The binder covers a helical stretch of small ribosomal subunit protein bS18 and the loops beside it, where aromatic and aliphatic side chains lie among positive charges.

Target sequence: MAAKPFFRRRKTDPFEGENAPKIDYKDTRLLQRYISERGKIVPSRITAVGAKNQRALAKAIKRARFLALLPYAVK

Starting nanobody (VHH): QVQLQESGGGLVQAGGSLRLSCAASAASIRNYNMGWYRQAPGKERAAAAAAFPDGGIYAADSVKGRFTISRDNAKNTVYLQMNSLKPEDTAVYYCAAEHVRAPGLIYWGQGTQVTVSS

Predicted starting complex, target first:
């Protein structure tokens, strides 16, 4: 019986590791993979993105939107 | 509601320099994404440079190495140093501000004309 969250090795953050892509607000193709059709940032439970990288991803998306490189959320 | 007032535009020969200023009032820019947009005749308004609260800097490829944005939180002012100006840089330059907690709500200045003659 687990009293605290489990960490599982097979579920890995796509932004960790030797060949992981960098989170870059100018790389809109990468960022769009983590944005739903309605323009919301996909939750980390779906993407396996770790908490630190999820905050960096959200920041990058917000910057890309300010620069008009990405659209804002629809509706 | 932050209010923005641009200054420093004018006529300059190609190769010359200008420094634009954007004085903010009614709110501190400390937690705002600050940017300079420009709109050339017949074109859509496009971001030229931005300065983020954490010190991150953006410059469009067309101005990289020639334009330097800076912010002075104490003076509540953002600057755009424009060097090696080209006729293609001719545009109305707008200061833009977006509070980091209110994405999509962008406040604009009135714009300042920059004209670069050959």
């Amino acid at each position: 019986m687990a009293a605290k969250p489990f960490f599982r090795r097979r579920k890995t953050d796509p932004f960790e590791g030797e060949n992981a892509p960098k989170i870059d607000y100018k790389d809109t193709r990468l960022l769009q993979r983590y944005i739903s059709e309605r323009g919301k940032i996909v939750p980390s439970r779906i993407t396996a993105v770790g908490a630190k990288n999820q905050r960096a991803l959200a920041k990058a998306i917000k910057r890309a939107r300010f620069l008009a490189l990405l659209p804002y959320a629809v509706k | 509601q932050v209010q923005l007032q641009e200054s420093g535009g004018g006529l300059v020969q190609a190769g010359g320099s200008l420094r634009l200023s954007c004085a903010a009032s009614a709110a501190s820019i400390r937690n705002y994404n600050m940017g300079w947009y420009r709109q050339a005749p017949g074109k859509e308004r496009a971001a030229a440079a931005a300065a983020f609260p954490d010190g991150g800097i953006y410059a469009a490829d067309s101005v990289k190495g020639r334009f330097t944005i800076s912010r002075d939180n104490a003076k509540n002012t953002v600057y755009l140093q424009m060097n090696s100006l080209k006729p293609e840089d001719t545009a109305v330059y707008y200061c833009a501000a977006e509070h980091v907690r209110a994405p999509g709500l962008i406040y604009w200045g009135q714009g300042t004309q920059v004209t670069v003659s050959s």

Numbering runs sequentially along each chain, without an antibody scheme. Every structure and outcome here is a model's prediction, not an experimental finding.

The target presents Lys59, Lys62, Arg63, Phe66 and Leu67 on the helix, and Tyr25, Lys26, Ala68 and Tyr72 on loops. The binder meets this surface with its CDR loops and framework residues such as Tyr37 and Ala47.

## Trial 1

The substitutions are p.Asp54Arg and p.Tyr58Trp in CDR2 and p.Gly104Asn in CDR3. Asp54 forms salt bridges with target Lys59 and Arg63, Tyr58 lies against target Tyr25, Lys26 and Leu67, and Gly104 grazes target Tyr72. With this set, predicted binding suffers greatly. No reliable pose emerges. Arg54 may repel its former partners, though its effect is not isolated.

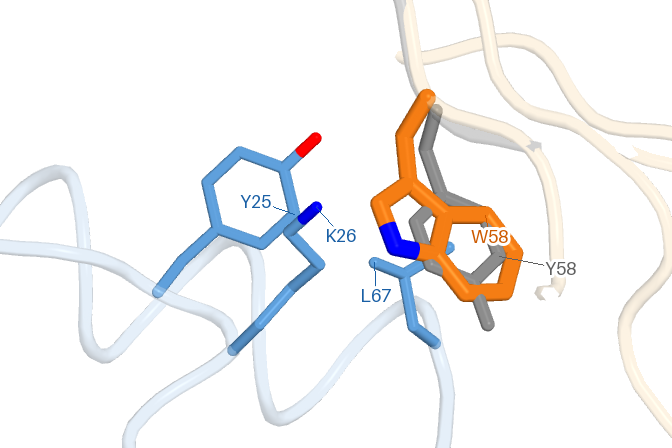
Binder p.Tyr58Trp overlaid on the earlier pose, with the old side chain gray, the new one orange, and target Tyr25, Lys26 and Leu67 blue. Throughout, dashed lines are the polar contacts of just the one model drawn; the text follows the consensus of the predictions, so the two can differ.

## Trial 2

Alone, p.Gly104Ala adds a methyl group where CDR3 grazes target Tyr72. If it is introduced, binding is expected to improve, and this becomes the running best. Ala104 now rests on Tyr72, while target Lys62 gains a salt bridge from binder Glu98 and a backbone hydrogen bond from binder Ala102. Binder Ile57 loses its backbone bond to target Tyr25. The methyl probably fills a small gap and steadies the loop.

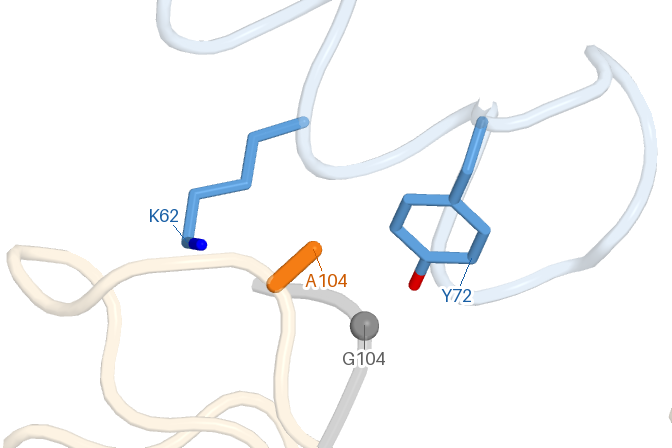
Binder p.Gly104Ala with target Lys62 and Tyr72.

## Trial 3

This trial combines p.Gly35Gln in CDR1, p.Tyr58Phe, and p.Val100Ile in CDR3. Gly35 and Val100 skim target Phe66 and Lys62 respectively, and Tyr58 contacts target Tyr25 and Leu67. Against the running best, the set is predicted to leave a far poorer binder. Its placement is uncertain, perhaps because glutamine needs more room than glycine leaves.

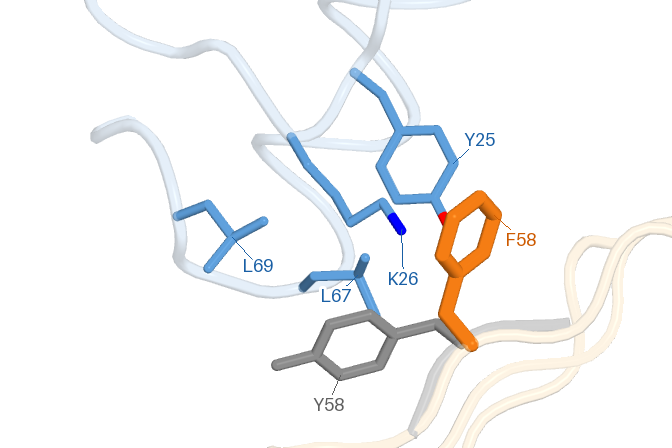
Binder p.Tyr58Phe overlaid on the earlier pose, near target Tyr25, Lys26 and Leu67.

## Trial 4

In CDR2, p.Phe52Trp enlarges a ring that sits against target Tyr25, Arg63 and Leu67. With this substitution, modelled binding suffers. Trp52 keeps those partners and, along with binder Ala50, gains contact with target Phe66, but binder Glu98 and Ala102 release target Lys62. The extra packing apparently fails to repay that loss.

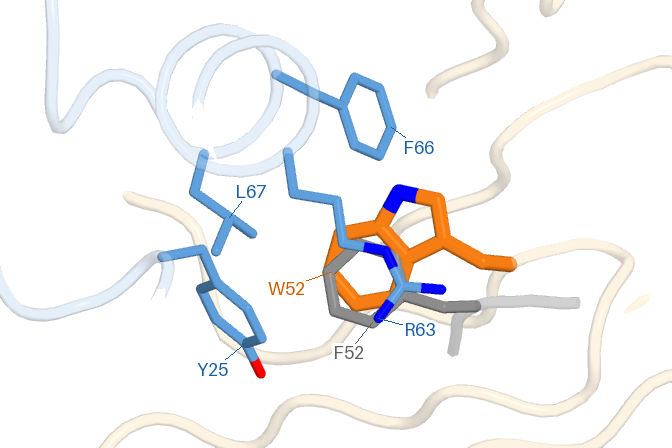
Binder p.Phe52Trp with target Tyr25, Arg63, Phe66 and Leu67.

## Trial 5

Each CDR receives one substitution: p.Asn33Met, p.Tyr58Ile and p.Arg101Asp. Asn33 contacts target Phe66, Tyr58 covers target Tyr25 and Leu67, and Arg101 brushes target Lys62. If all three are introduced, binding is expected to weaken sharply. No pose is dependable, and losing the broad Tyr58 ring is one possible cause.

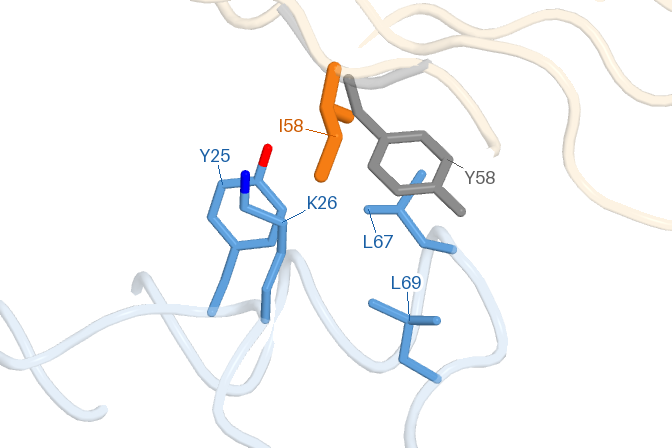
Binder p.Tyr58Ile overlaid on the earlier pose, near target Tyr25, Lys26 and Leu67.

## Trial 6

Here p.Ile57Thr in CDR2 joins p.Arg101Ala and p.Ala104Gly. Ile57 and Arg101 lightly touch target Tyr25 and Lys62 respectively, and Ala104 rests on target Tyr72. Against the running best, the prediction is a poorer binder. Thr57 makes a backbone hydrogen bond to Tyr25, but Ala101 has no steady partner, Gly104 scarcely reaches Tyr72, and the bonds to Lys62 disappear. This mirrors trial 2, pointing to the missing methyl.

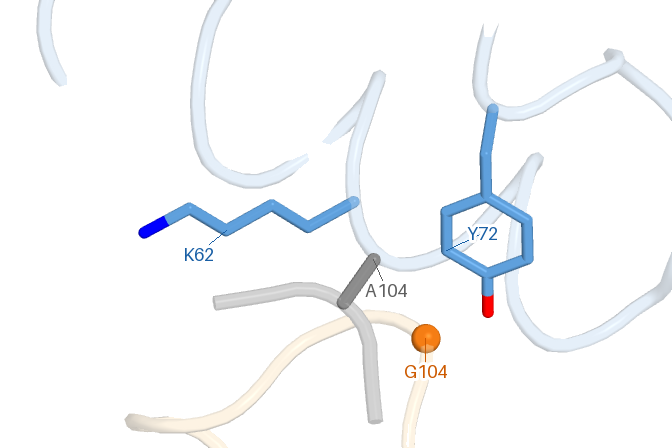
Binder p.Ala104Gly with target Lys62 and Tyr72.

## Trial 7

CDR2 takes p.Ala50Thr, p.Phe52Gln and p.Asp54Arg. Ala50 skims target Phe66 and Leu67, Phe52 contacts target Tyr25, Arg63 and Leu67, and Asp54 pairs with target Lys59 and Arg63. Here computed binding suffers heavily. The variant has no convincing pose, plausibly because it loses both an aromatic surface and a complementary charge.

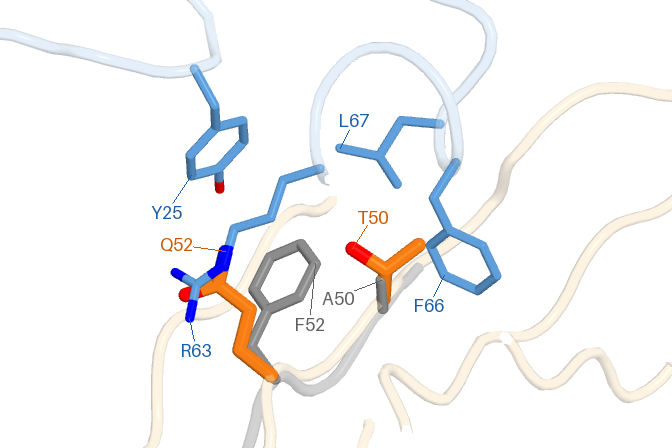
Binder p.Phe52Gln and p.Ala50Thr overlaid on the earlier pose, near target Tyr25, Arg63, Phe66 and Leu67.

## Trial 8

The set is p.Phe52Met, p.Asp54Ser and p.Ala104Met. It replaces the ring against target Tyr25, Arg63 and Leu67, the acid facing target Lys59 and Arg63, and the methyl on target Tyr72. If it is introduced, binding is predicted to weaken greatly. Placement is unresolved. Serine cannot form the salt bridges, and Met104 may be too long.

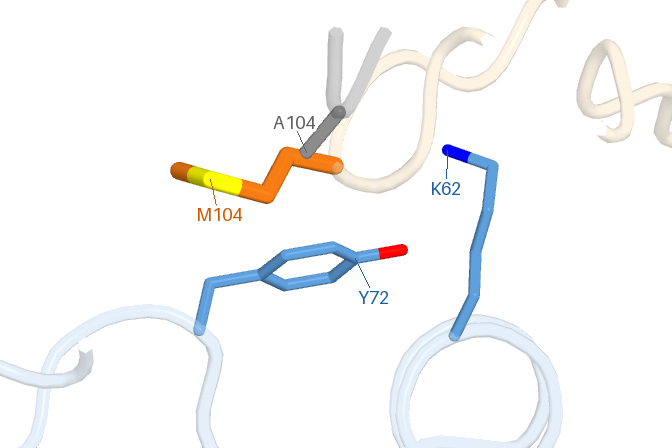
Binder p.Ala104Met overlaid on the earlier pose, near target Lys62 and Tyr72.

## Trial 9

CDR3 takes p.Ala96Tyr, p.Val100Tyr and p.Arg101Trp. Ala96 contacts target Phe66, while Val100 and Arg101 brush target Lys62. Against the running best, these are predicted to leave a much poorer binder. No trustworthy pose results, and three large rings may crowd or reshape the loop.

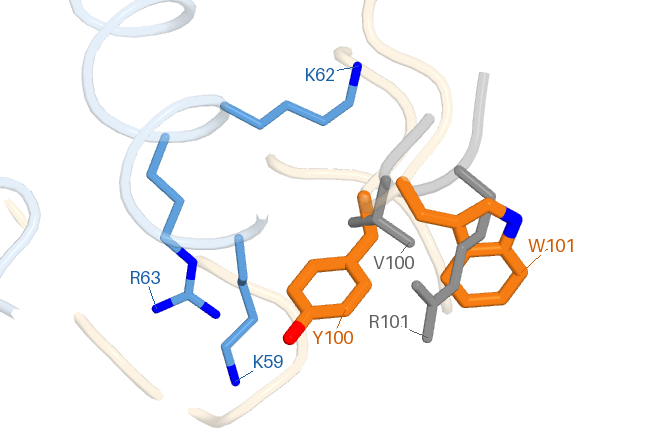
Binder p.Arg101Trp and p.Val100Tyr overlaid on the earlier pose, near target Lys59, Lys62 and Arg63.

## Trial 10

This trial combines p.Asn33Asp, p.Phe52Trp and p.Ala96Leu. Asn33 and Ala96 both contact target Phe66, and Phe52 meets target Tyr25, Arg63 and Leu67. With these substitutions, predicted binding improves, and all three enter the running best.

The new residues keep those contacts, and Asp33 adds a salt bridge to target Lys62. Binder His99 replaces Ala102 in backbone bonding to Lys62, and binder Ala50 replaces Ile106 against Phe66. Since Trp52 alone was unfavorable, the added charge or the larger Leu96 probably supplies the gain or helps accommodate the tryptophan.

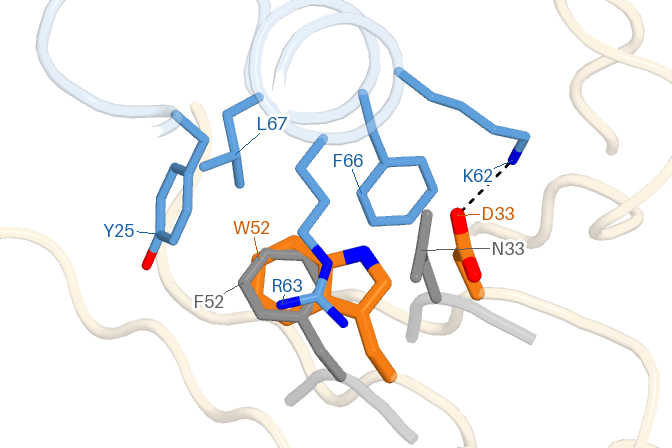
Binder p.Phe52Trp and p.Asn33Asp with target Tyr25, Lys62, Arg63, Phe66 and Leu67.

## Trial 11

The single substitution p.Gly35His changes a CDR1 residue that just reaches target Phe66. If it is introduced, binding is expected to weaken severely. The pose becomes uncertain. Consistent with glutamine in trial 3, this position seems to lack room for a large side chain.

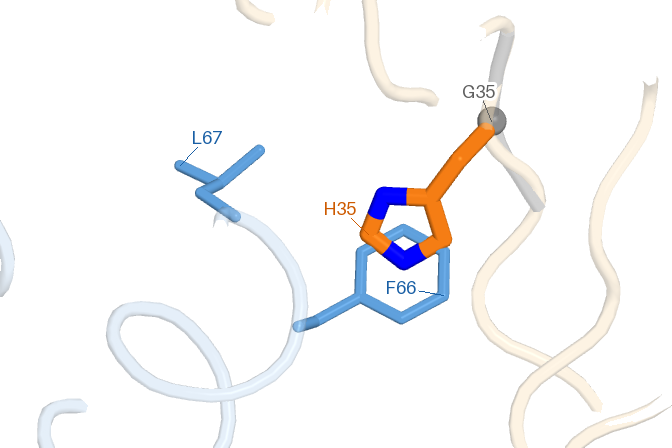
Binder p.Gly35His overlaid on the earlier pose, near target Phe66 and Leu67.

## Trial 12

The substitutions are p.Asp33Glu, p.Asp54Ser and p.Val100Ile. Asp33 pairs with target Lys62 and touches target Phe66, Asp54 bridges target Lys59 and Arg63, and Val100 skims Lys62. Against the running best, the computed result is a far poorer binder. It has no reliable placement. As in trial 8, removing the Asp54 charge is a likely contributor.

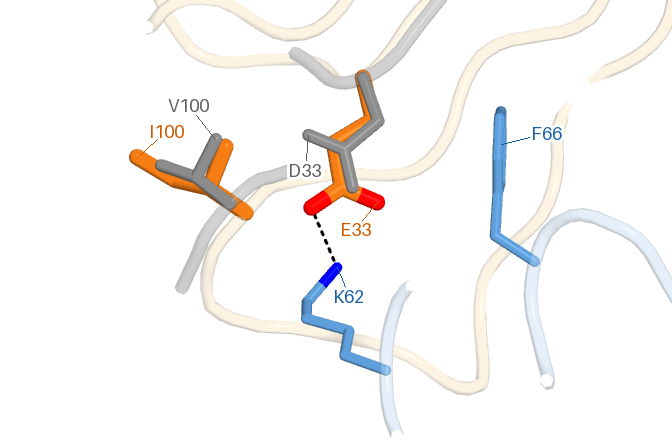
Binder p.Asp33Glu and p.Val100Ile with target Lys62 and Phe66.

## Trial 13

Starting residues return through p.Asp33Asn, p.Trp52Phe and p.Ala104Gly. Asp33 engages target Lys62 and Phe66, Trp52 meets target Tyr25, Arg63 and Leu67, and Ala104 rests on target Tyr72. With these reversions, modelled binding suffers. Asn33 retains only Phe66, Phe52 trades Tyr25 for Phe66, and Gly104 hardly reaches Tyr72. Binder Glu98 and His99 also release Lys62, again suggesting that Ala104 helps position CDR3.

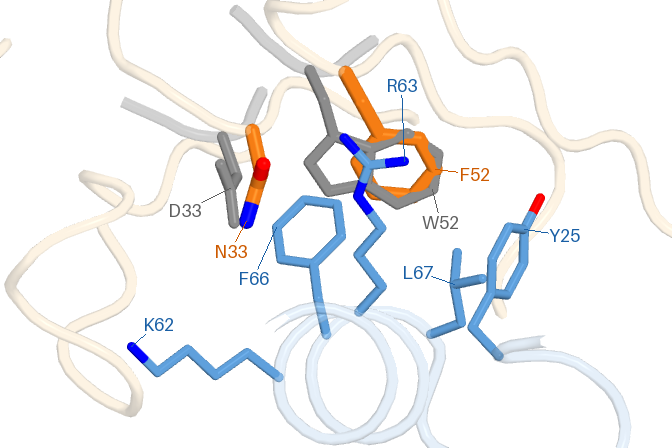
Binder p.Trp52Phe and p.Asp33Asn with target Tyr25, Lys62, Arg63, Phe66 and Leu67.

## Trial 14

Here p.Asp33Gly, p.Leu96Ile and p.Glu98Gln change three residues touching target Phe66. Both acids also pair with target Lys62, and Glu98 hydrogen-bonds to target Tyr72. If these are introduced, binding is predicted to weaken greatly. No clear pose forms, possibly because Lys62 loses both acidic partners.

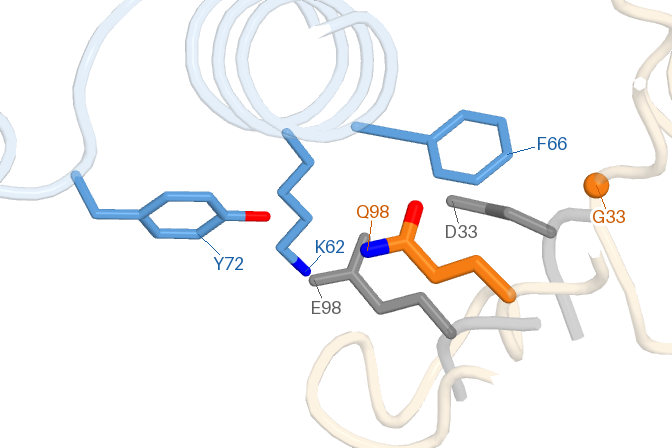
Binder p.Glu98Gln and p.Asp33Gly with target Lys62, Phe66 and Tyr72.

## Trial 15

The set is p.Ala50Val, p.Leu96Gly and p.Ile106Phe. Ala50 and Leu96 lie against target Phe66, while Ile106 in CDR3 grazes target Tyr72. Against the running best, it is predicted to leave a much poorer binder. The pose is unresolved. Gly96 may leave a hollow beside Phe66 while the larger residues crowd their neighbors.

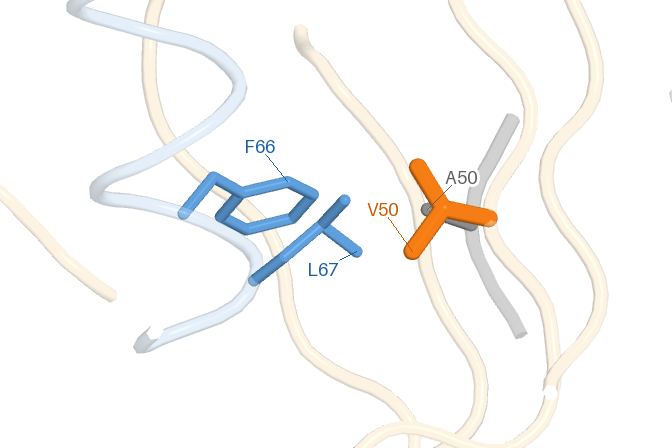
Binder p.Ala50Val with target Phe66 and Leu67.

## Trial 16

This trial brings p.Tyr58Asp, p.Val100Tyr and p.Ala104Phe. Tyr58 covers target Tyr25, Lys26 and Leu67, Val100 brushes target Lys62, and Ala104 contacts target Tyr72. With this combination, computed binding suffers severely. No dependable pose remains. Aspartate probably suits the largely nonpolar patch poorly, and Phe104 may overfill its space.

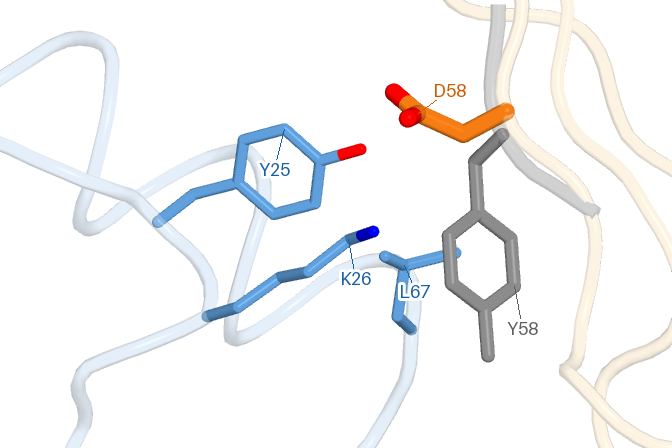
Binder p.Tyr58Asp overlaid on the earlier pose, near target Tyr25, Lys26 and Leu67.

## Trial 17

The substitutions are p.Pro53Gly in CDR2 and p.Ala102Gly and p.Leu105Arg in CDR3. None of the old residues steadily touches the target. If they are introduced, binding is expected to improve, and all three carry forward.

Only Gly102 makes even slight contact, with target Lys62. Elsewhere, binder Trp52 gains a hydrogen bond to target Tyr25 and packing against target Phe66, and binder Lys64 no longer sits near the like-charged target Lys26. Binder Asp33 loses its contacts with Lys62 and Phe66. The loops may settle differently, but direct contacts at the substituted positions do not explain the gain.

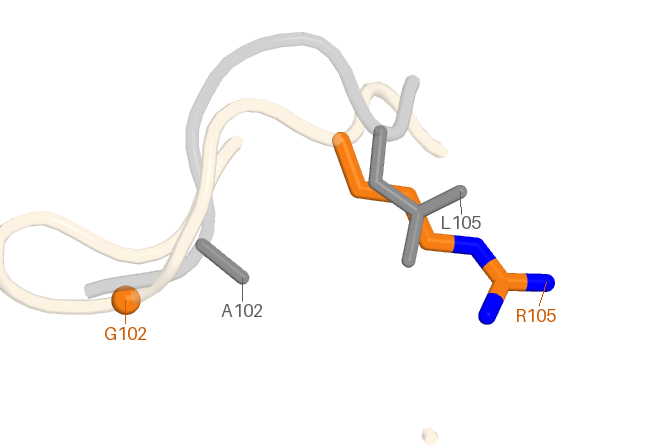
Binder p.Ala102Gly and p.Leu105Arg, with no target residue close enough to draw.

## Trial 18

Here p.Trp52Asp joins p.Tyr58Ile and p.Leu96Met. Trp52 engages target Tyr25, Arg63, Phe66 and Leu67, Tyr58 covers target Tyr25, Lys26 and Leu67, and Leu96 contacts Phe66. Against the running best, the prediction is a far poorer binder. Placement is uncertain, probably because removing both rings strips away much of the nonpolar interface.

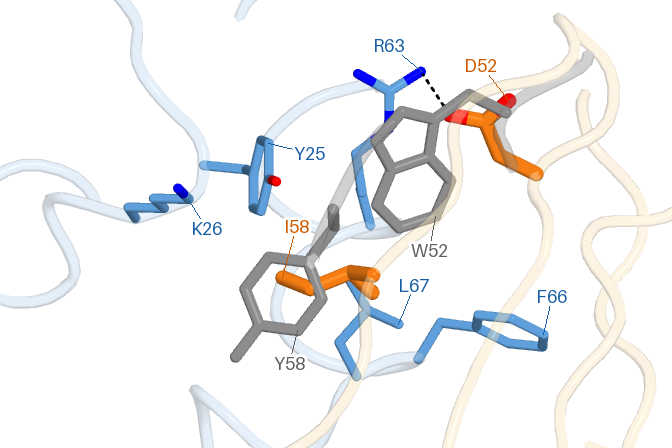
Binder p.Trp52Asp and p.Tyr58Ile with target Tyr25, Lys26, Arg63, Phe66 and Leu67.

## Trial 19

Alone, p.Glu98Trp replaces the CDR3 acid that lies against target Lys62 and Phe66 and forms a salt bridge with the lysine. With this substitution, predicted binding suffers greatly. Trp98 contacts target Lys62, Arg65, Phe66 and Tyr72, and binder Val100 gains a backbone hydrogen bond to Lys62. However, the salt bridge is gone and binder Ala104 no longer rests on Tyr72. Broader packing apparently cannot replace those interactions.

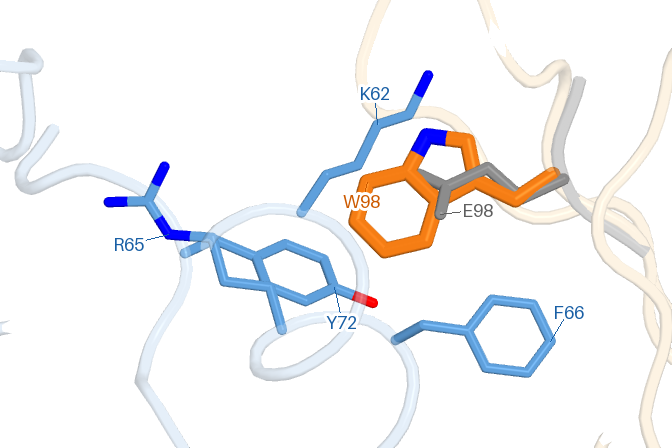
Binder p.Glu98Trp with target Lys62, Arg65, Phe66 and Tyr72.

## The resulting design

The overall best comes from trial 17 and carries p.Asn33Asp, p.Phe52Trp, p.Pro53Gly, p.Ala96Leu, p.Ala102Gly, p.Gly104Ala and p.Leu105Arg. It is predicted to bind far better than the start, with a confidently modelled interface.

Final sequence: QVQLQESGGGLVQAGGSLRLSCAASAASIRNYDMGWYRQAPGKERAAAAAAWGDGGIYAADSVKGRFTISRDNAKNTVYLQMNSLKPEDTAVYYCLAEHVRGPARIYWGQGTQVTVSS

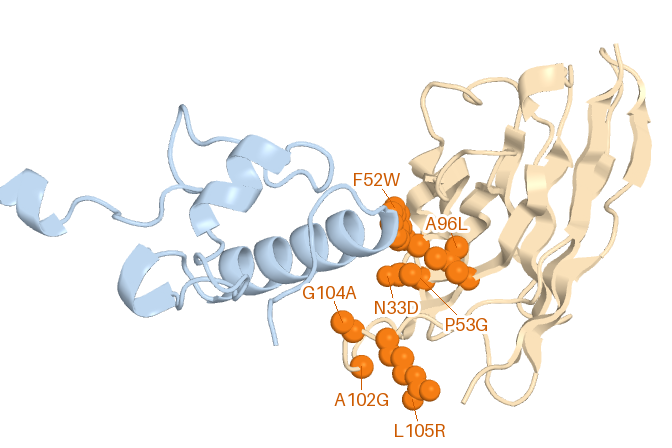
The final complex, with the target pale blue, the binder pale orange, and side chains that differ from the start as orange spheres.

## What this target wants

The predictions favor a nonpolar center flanked by acids. Binder Trp52 and Tyr58 lay aromatic rings over target Tyr25 and Leu67, while Trp52 and Leu96 meet target Phe66, although tryptophan at 52 is favored only alongside other substitutions. From the framework, which these trials leave untested, Ala47 contacts Leu67 and Tyr37 hydrogen-bonds to the backbone of target Phe66 and Ala68.

Around that center, binder Asp54 pairs with target Lys59 and Arg63, and binder Glu98, assisted by the His99 backbone, holds target Lys62. The Asp33 salt bridge appears dispensable. Small residues are favored at binder positions 35 and 104: glycine beside target Phe66 and alanine against target Tyr72.

Single substitutions argue most directly against bulk at position 35 and against trading Glu98 for a large ring. Combined substitutions suggest, less certainly, avoiding removal or reversal of the Asp54 charge, loss of the ring at 52, replacement of Tyr58, and large side chains at 104. More contact alone does not ensure better predicted binding, especially when it costs the Glu98 salt bridge to target Lys62.